# Nanobody mutants against an AraC-type arabinose-binding domain

The starting design was a 126-residue nanobody (VHH) that sat against the strands of its target, mainly through CDR3. The target was an AraC-type arabinose-binding/dimerisation domain-containing protein from Pseudomonadota. All structures and binding changes here are computational predictions, not experimental observations.

Target sequence: MDMTTTFIKTGECARIAVPGAGEAAEVLNEALCGAKNVRGKLHWLSAGDRLQAQAPAGGHELVYLMEGDGVISLNGKDYDVKRGAGVYLGPNEAASIRPVDGALKLFHLSVPEVRD

Starting design: AVQLQASGGGFVQPGGSLRLSCAASGFTSSTITMGWFRQAPGKEREFVSAIFWIFGFTYYADSVKGRFTISRDNSKNTVYLQMNSLRAEDTATYYCARSAIFYYGGGLPEEYADVWGQGTQVTVSS

Backbone model:
Amino acid sequence: MDMTTTFIKTGECARIAVPGAGEAAEVLNEALCGAKNVRGKLHWLSAGDRLQAQAPAGGHELVYLMEGDGVISLNGKDYDVKRGAGVYLGPNEAASIRPVDGALKLFHLSVPEVRD
Amino acid sequence: AVQLQASGGGFVQPGGSLRLSCAASGFTSSTITMGWFRQAPGKEREFVSAIFWIFGFTYYADSVKGRFTISRDNSKNTVYLQMNSLRAEDTATYYCARSAIFYYGGGLPEEYADVWGQGTQVTVSS
């Protein structure tokens, strides 16, 4: 039962407005594919928007630039980044991501620590 | 603040081997990628190899594939570059670098390298 491959049409997932952070759509969760410990979101940011990502205790997060150019702020430092770049956050780490010029499309994955 | 110390350079005959080390002090979980660049006199600095720290994925410039191996020791916050079958064109100053930013297209784009070690000289000569 838990060994079934699931295909997800991300363009059909509902986009929800997130004030100050553009729009988001959940594309990986238990309801869509039975994943209980993984959550994936797409984010669409416009000028003035930013995504604040924070890994909780025991958690890990990845943010990946699918389209557009952006700035990742991490540990008091800014990184100019393009499509194909990303950041990985371990427990209790945080970063913010914002578009530079135009729109930014992000994939945001939350992954629990793999243990017993 | 992260600081990098590269070592292990030297003189070697063609076909010989060397192992470079890059020890990181001030290492944090935000160190995502570590790697090596090299610069021969009169040439631009070029990418050699990188390792994606968390997952252990490795990347190599085409010119060194099959001859060089990058590895890590998590307990010492150290990256190694095992260089085998060395050639005269491998002569260069080798620099280690790290980034808090990963790039899924492979390697370590130089513009994402935010901490650099001092170079260590590798000379391959008869």
């Amino acid at each position: 039962m838990d060994m079934t491959t699931t295909f997800i049409k991300t363009g059909e997932c509902a986009r929800i407005a997130v004030p100050g952070a553009g729009e988001a759509a959940e594309v990986l969760n238990e309801a869509l594919c039975g994943a209980k410990n993984v959550r994936g979101k797409l984010h669409w940011l416009s000028a003035g928007d930013r995504l604040q990502a924070q890994a909780p205790a025991g958690g890990h997060e990845l943010v990946y630039l699918m389209e557009g150019d952006g700035v990742i702020s991490l540990n008091g430092k800014d990184y100019d980044v393009k499509r194909g770049a990303g950041v990985y956050l371990g427990p209790n780490e945080a970063a913010s991501i914002r578009p530079v010029d135009g729109a930014l499309k992000l994939f945001h994955l939350s992954v629990p620590e793999v243990r017993d | 603040a992260v600081q990098l110390q590269a070592s292990g350079g030297g003189f070697v005959q063609p076909g010989g081997s060397l192992r470079l080390s890059c020890a990181a002090s001030g290492f944090t979980s935000s160190t995502i990628t570590m790697g090596w660049f090299r610069q021969a006199p009169g040439k631009e600095r070029e990418f050699v190899s990188a390792i994606f720290w968390i997952f252990g994925f490795t990347y190599y410039a085409d010119s060194v594939k099959g001859r060089f191996t990058i590895s890590r020791d998590n307990s010492k916050n150290t990256v190694y570059l095992q260089m085998n079958s060395l050639r005269a064109e491998d002569t260069a100053t080798y620099y280690c670098a790290r980034s808090a930013i990963f790039y899924y297209g492979g390697g370590l784009p130089e513009e994402y390298a935010d901490v650099w070690g001092q170079g260590t000289q590798v000379t391959v000569s008869s």

Residues are numbered sequentially along each chain, not by an antibody scheme. Binder F102 and Y104 formed backbone-to-backbone hydrogen bonds with target G86 and G84, respectively. Binder I101 lay against target I72 and Y79, with Y103, Y112 and D114 adding further CDR3 contacts. From the other loops, I32 and I54 rested on target Y88, and S29 hydrogen-bonded to target E93.

## F102S

The likely effect of F102S was weaker predicted binding than the starting design. The phenylalanine had packed against target L62, Y64, G86 and V87, and the mutant could not be placed reliably. Serine is probably too small and polar to cover this largely hydrophobic patch, and F102 was kept.

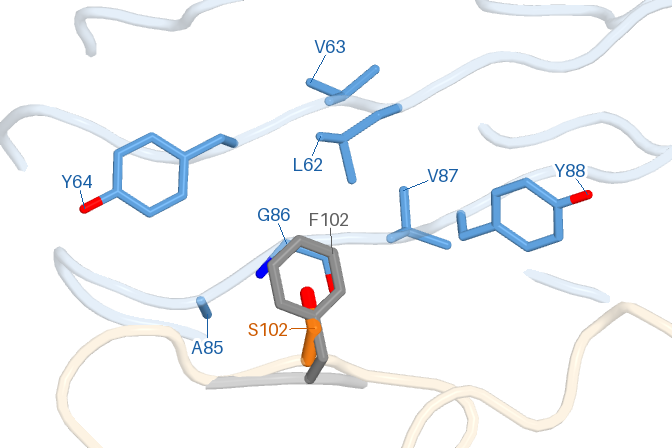
F102S near target L62, Y64 and V87, with the old side chain gray, the new one orange and target residues blue. Dashes in these pictures mark polar contacts in a single prediction; a bond that most other predictions lack is treated as absent in the text.

## F102M+Y112F

Predicted affinity after F102M+Y112F stood below that of the starting design, which remained the best so far. Methionine removed the ring at 102, while phenylalanine removed the hydroxyl of Y112, a residue that had touched target V81 and A85 and hydrogen-bonded to the K82 backbone. The mutant's pose was uncertain, and either change could have been responsible.

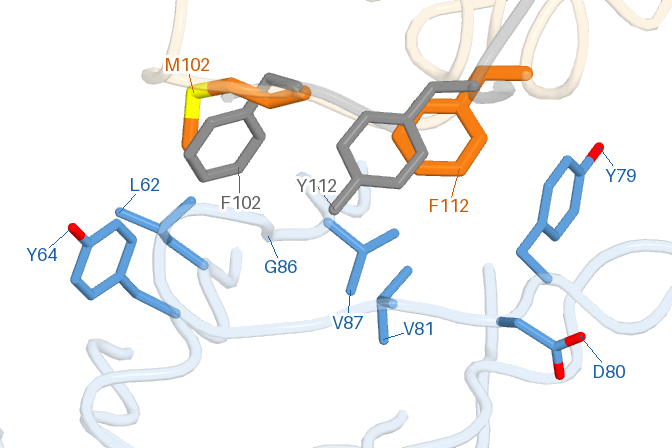
F102M+Y112F with target L62, Y64, Y79, V81 and V87.

## F102Y

Basically, F102Y pushed modelled binding downward, and it was dropped. Tyrosine kept the ring and added only a hydroxyl, yet no dependable pose emerged. The patch around target L62, Y64 and V87 may offer that polar group neither room nor a partner.

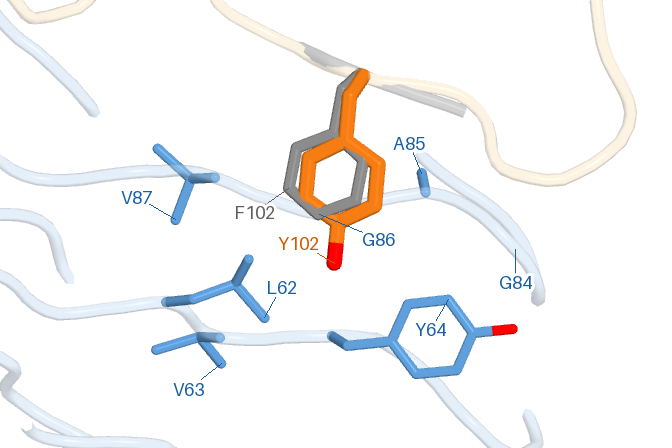
F102Y beside target L62, Y64, G86 and V87.

## Y104F+Y112W

Y104F+Y112W improved predicted binding and became the best design so far. Binder F104 kept the contact with target Y64 and the backbone bond to G84, though it no longer packed against that glycine. Binder W112 still covered target V81 and A85, reached Y79 as well, and hydrogen-bonded to the backbone of D80 instead of K82. The broader indole ring is a plausible source of the gain, but neither mutation was tried alone.

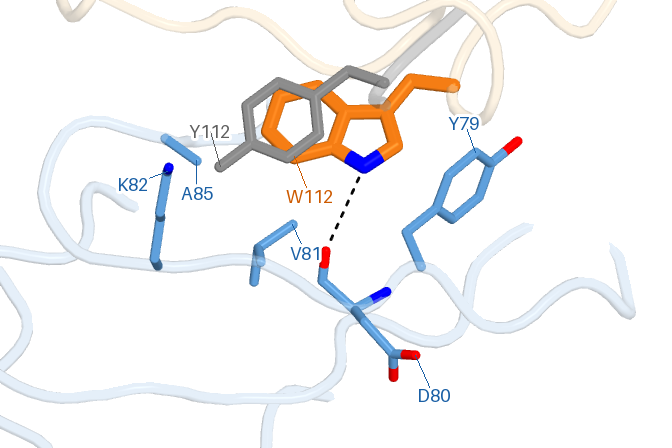
Y112W with target Y79, D80, V81, K82 and A85.

## A100L+F102Y

Following A100L+F102Y, the binder was expected to bind far more weakly than the best design so far, and neither mutation was kept. A100 had only grazed target L74, G86, V87 and Y88, and no reliable pose showed what leucine did there. F102Y had already been unfavorable alone in the starting design, so the loss cannot be pinned on leucine.

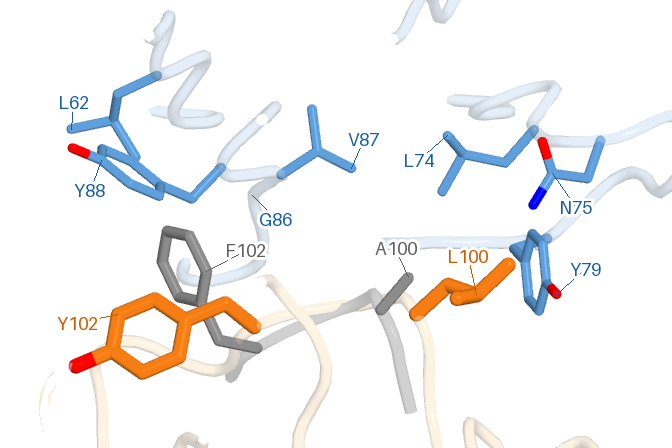
A100L+F102Y among target L62, L74, V87 and Y88.

## I54L

For I54L, the model expected binding to hold about steady. This CDR2 residue leaned on target Y88 before and after, suggesting that the contact tolerates either branching pattern in a hydrophobic side chain of this size. I54 stayed.

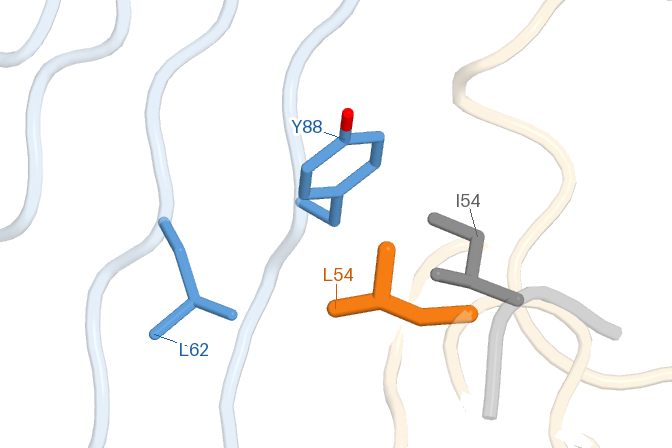
I54L next to target L62 and Y88.

## A100R+A113V

The likely effect of A100R+A113V was stronger computed binding, and both mutations were carried forward. Where alanine had hardly reached the target, R100 packed against L74, hydrogen-bonded to the Y88 backbone and formed a salt bridge with E93. Arginine suits such a site because its aliphatic stem can cover a hydrophobic residue while its charged tip reaches polar partners.

Binder position 113, previously without a stable contact, gained a hydrogen bond from its backbone to target K77, while binder D114 lost its bond to target Y79. The contacts point toward arginine as the larger contributor, though the pair was not separated.

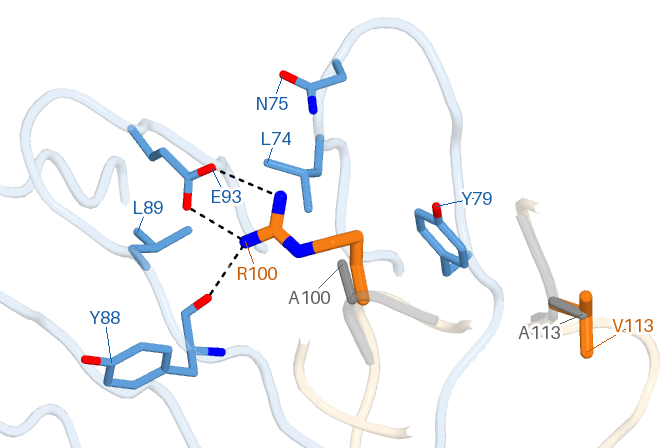
A100R+A113V with target L74, Y79, Y88 and E93.

## T31W

Predicted affinity after T31W stood far above that of the best design so far, and the mutant took its place. Threonine at this CDR1 position had made no lasting contact, whereas tryptophan lay against target L62 and Y88. It probably extended the buried hydrophobic surface next to binder F102, which also touched L62.

Elsewhere, the backbone hydrogen bond to target K77 passed from binder V113 to E111, and binder I101 lost contact with target I72.

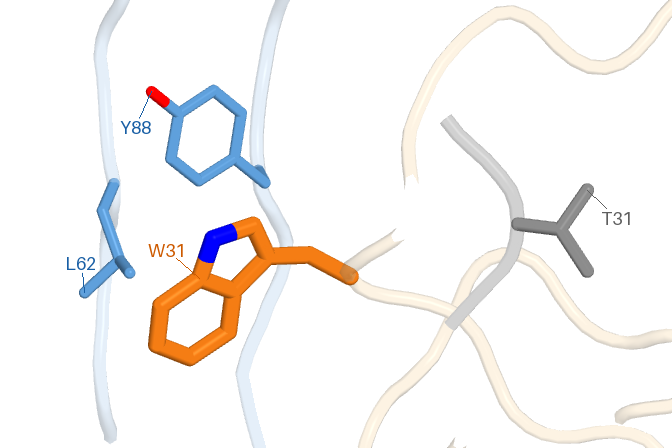
T31W beside target L62 and Y88, with the old binder laid onto the new pose.

## W31R+I101F

W31R+I101F pushed modelled binding sharply downward and was discarded. R31 gave up target L62, kept Y88, and added L89, G90 and a salt bridge with E93. At binder position 101, isoleucine had touched target Y79 and V81, while phenylalanine touched I72, Y79 and V87. Binder W112 shifted from target Y79 to A85, and binder E111 lost its bond to K77.

The new salt bridge evidently did not make up for the rest. Losing the tryptophan, crowding CDR3 with a larger ring, or both could explain the drop.

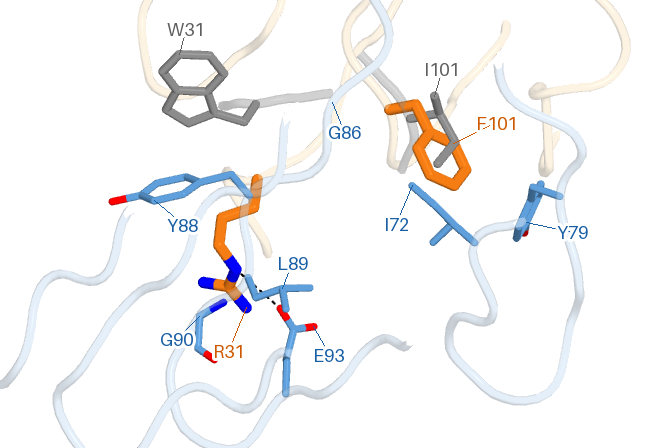
W31R+I101F with target I72, Y79, Y88, L89 and E93.

## I101D+G105K

I101D+G105K greatly weakened predicted binding and was not retained. The model could not settle on a pose. Aspartate put a charge where isoleucine had covered target Y79 and V81, and burying a charge without a partner is usually costly. Lysine also added bulk and charge at a flexible glycine that had just brushed target G84, so this mutant alone could not assign the loss.

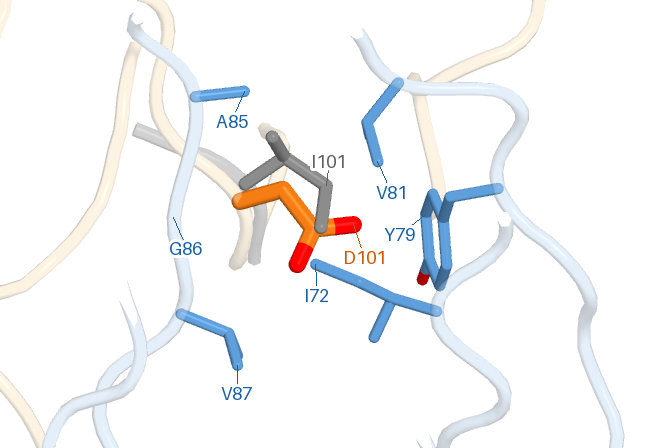
I101D near target I72, Y79, V81 and V87, with the mutant laid onto the earlier design's pose.

## R100Y+V113Q

Following R100Y+V113Q, the binder was predicted to bind much more weakly, so R100 and V113 remained. Tyrosine preserved the contact with target L74 but lost both the E93 salt bridge and the bond to the Y88 backbone. V113 had only skimmed target K77, and Q113 took over the backbone bond to it from binder E111.

Binder Y103 gained a bond to the target K82 backbone, but binder F102 and W112 lost target Y64 and Y79, respectively, and E111 came close to the like-charged target D80. The loss of arginine's polar contacts is a reasonable explanation, although these wider shifts and the glutamine may have contributed.

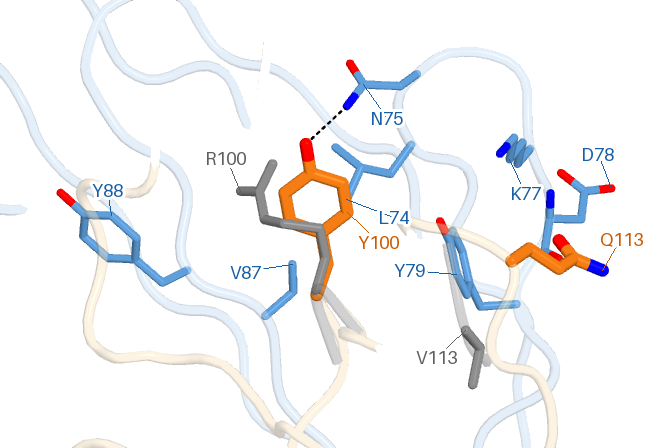
R100Y+V113Q among target L74, K77, Y79 and Y88.

## I101Q

For I101Q, the model expected binding to fall steeply, and isoleucine was kept. No trustworthy pose was found. Glutamine is uncharged, so the result suggests that even a neutral polar group is a poor substitute for hydrocarbon against target Y79 and V81.

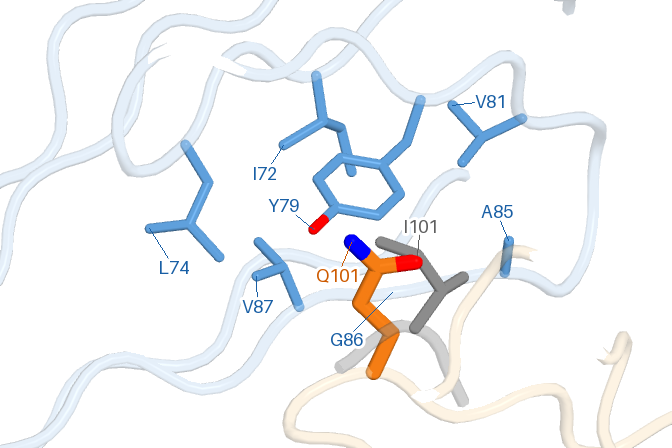
I101Q with target I72, Y79, V81 and V87.

## F102W+D114S

The likely effect of F102W+D114S was weaker computed binding, and the pair was set aside. W102 kept the contacts with target L62, Y64, G86 and V87 and made an additional hydrogen bond to the G86 backbone. S114, like the aspartate before it, made only glancing contact with target K77 and Y79. These contacts do not explain the decline.

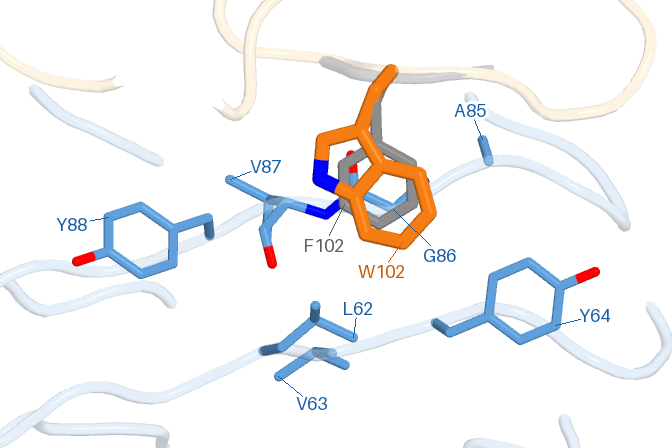
F102W beside target L62, Y64, G86 and V87.

## I101D

Predicted affinity after I101D stood far below that of the best design so far, which was left unchanged. With the isoleucine gone from target Y79 and V81, the binder again had no well-defined placement. Aspartate was thus enough for a large loss without G105K, and the similar result with glutamine points to a need for a nonpolar side chain here.

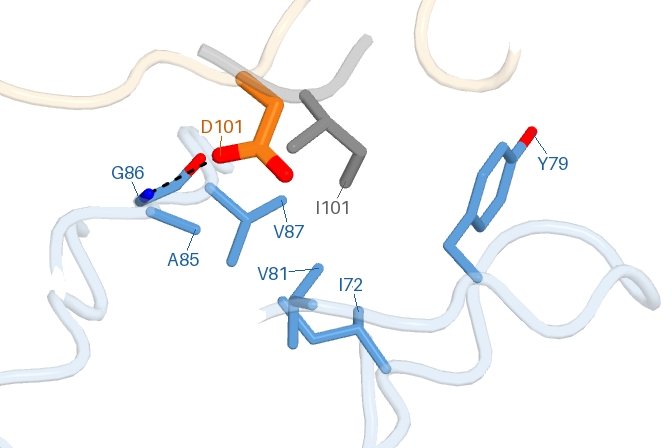
I101D with target I72, Y79, V81 and V87.

## F104M

Basically, F104M left modelled binding where it was, and F104 stayed. Methionine kept the contact with target Y64 and the backbone bond to G84. It also packed against G84, and binder D114 regained its hydrogen bond to target Y79, with no clear net benefit. An aromatic ring appears unnecessary at this position.

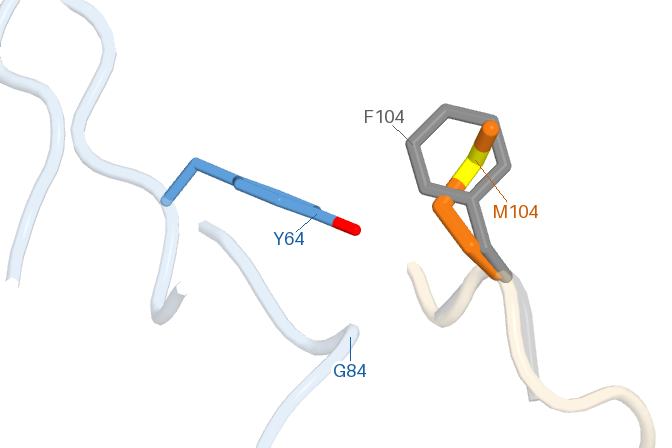
F104M next to target Y64 and G84.

## Final design: T31W+A100R+Y104F+Y112W+A113V

The best design overall combined Y104F+Y112W, A100R+A113V and T31W. It was predicted to bind far more strongly than the start, with a confidently modelled interface.

Final sequence: AVQLQASGGGFVQPGGSLRLSCAASGFTSSWITMGWFRQAPGKEREFVSAIFWIFGFTYYADSVKGRFTISRDNSKNTVYLQMNSLRAEDTATYYCARSRIFYFGGGLPEEWVDVWGQGTQVTVSS

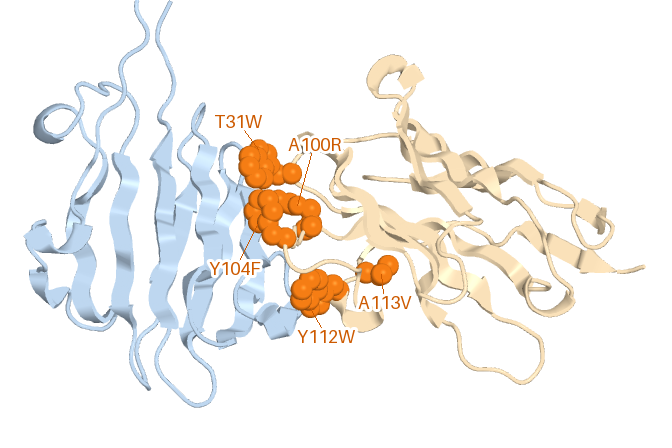
The whole final complex, with the target pale blue, the binder pale orange and side chains that differ from the start as orange spheres.

## What this target wants from a binder

The predictions favor a CDR3 that pairs its backbone with target G84 and G86 and covers the neighboring hydrophobic surface. Phenylalanine was preferred at binder position 102, against target L62, Y64 and V87, and isoleucine at 101, against target Y79 and V81. In CDR1, a large aromatic at 31 spanning target L62 and Y88 gave the clearest gain from a single mutation.

The predictions also favor a long, positive side chain at 100, where arginine reached target E93, and a broad ring at 112, where tryptophan covered target Y79 and V81, although each arrived with a second mutation. Binder positions 54 and 104 each tolerated a hydrophobic swap.

The changes to avoid, on these predictions, are polar or acidic residues at 101 and serine or tyrosine at 102. Methionine or tryptophan at 102, phenylalanine at 101, and replacements of W31 or R100 also fared poorly, but were tried only in pairs. An added hydrogen bond or salt bridge did not guarantee better predicted binding.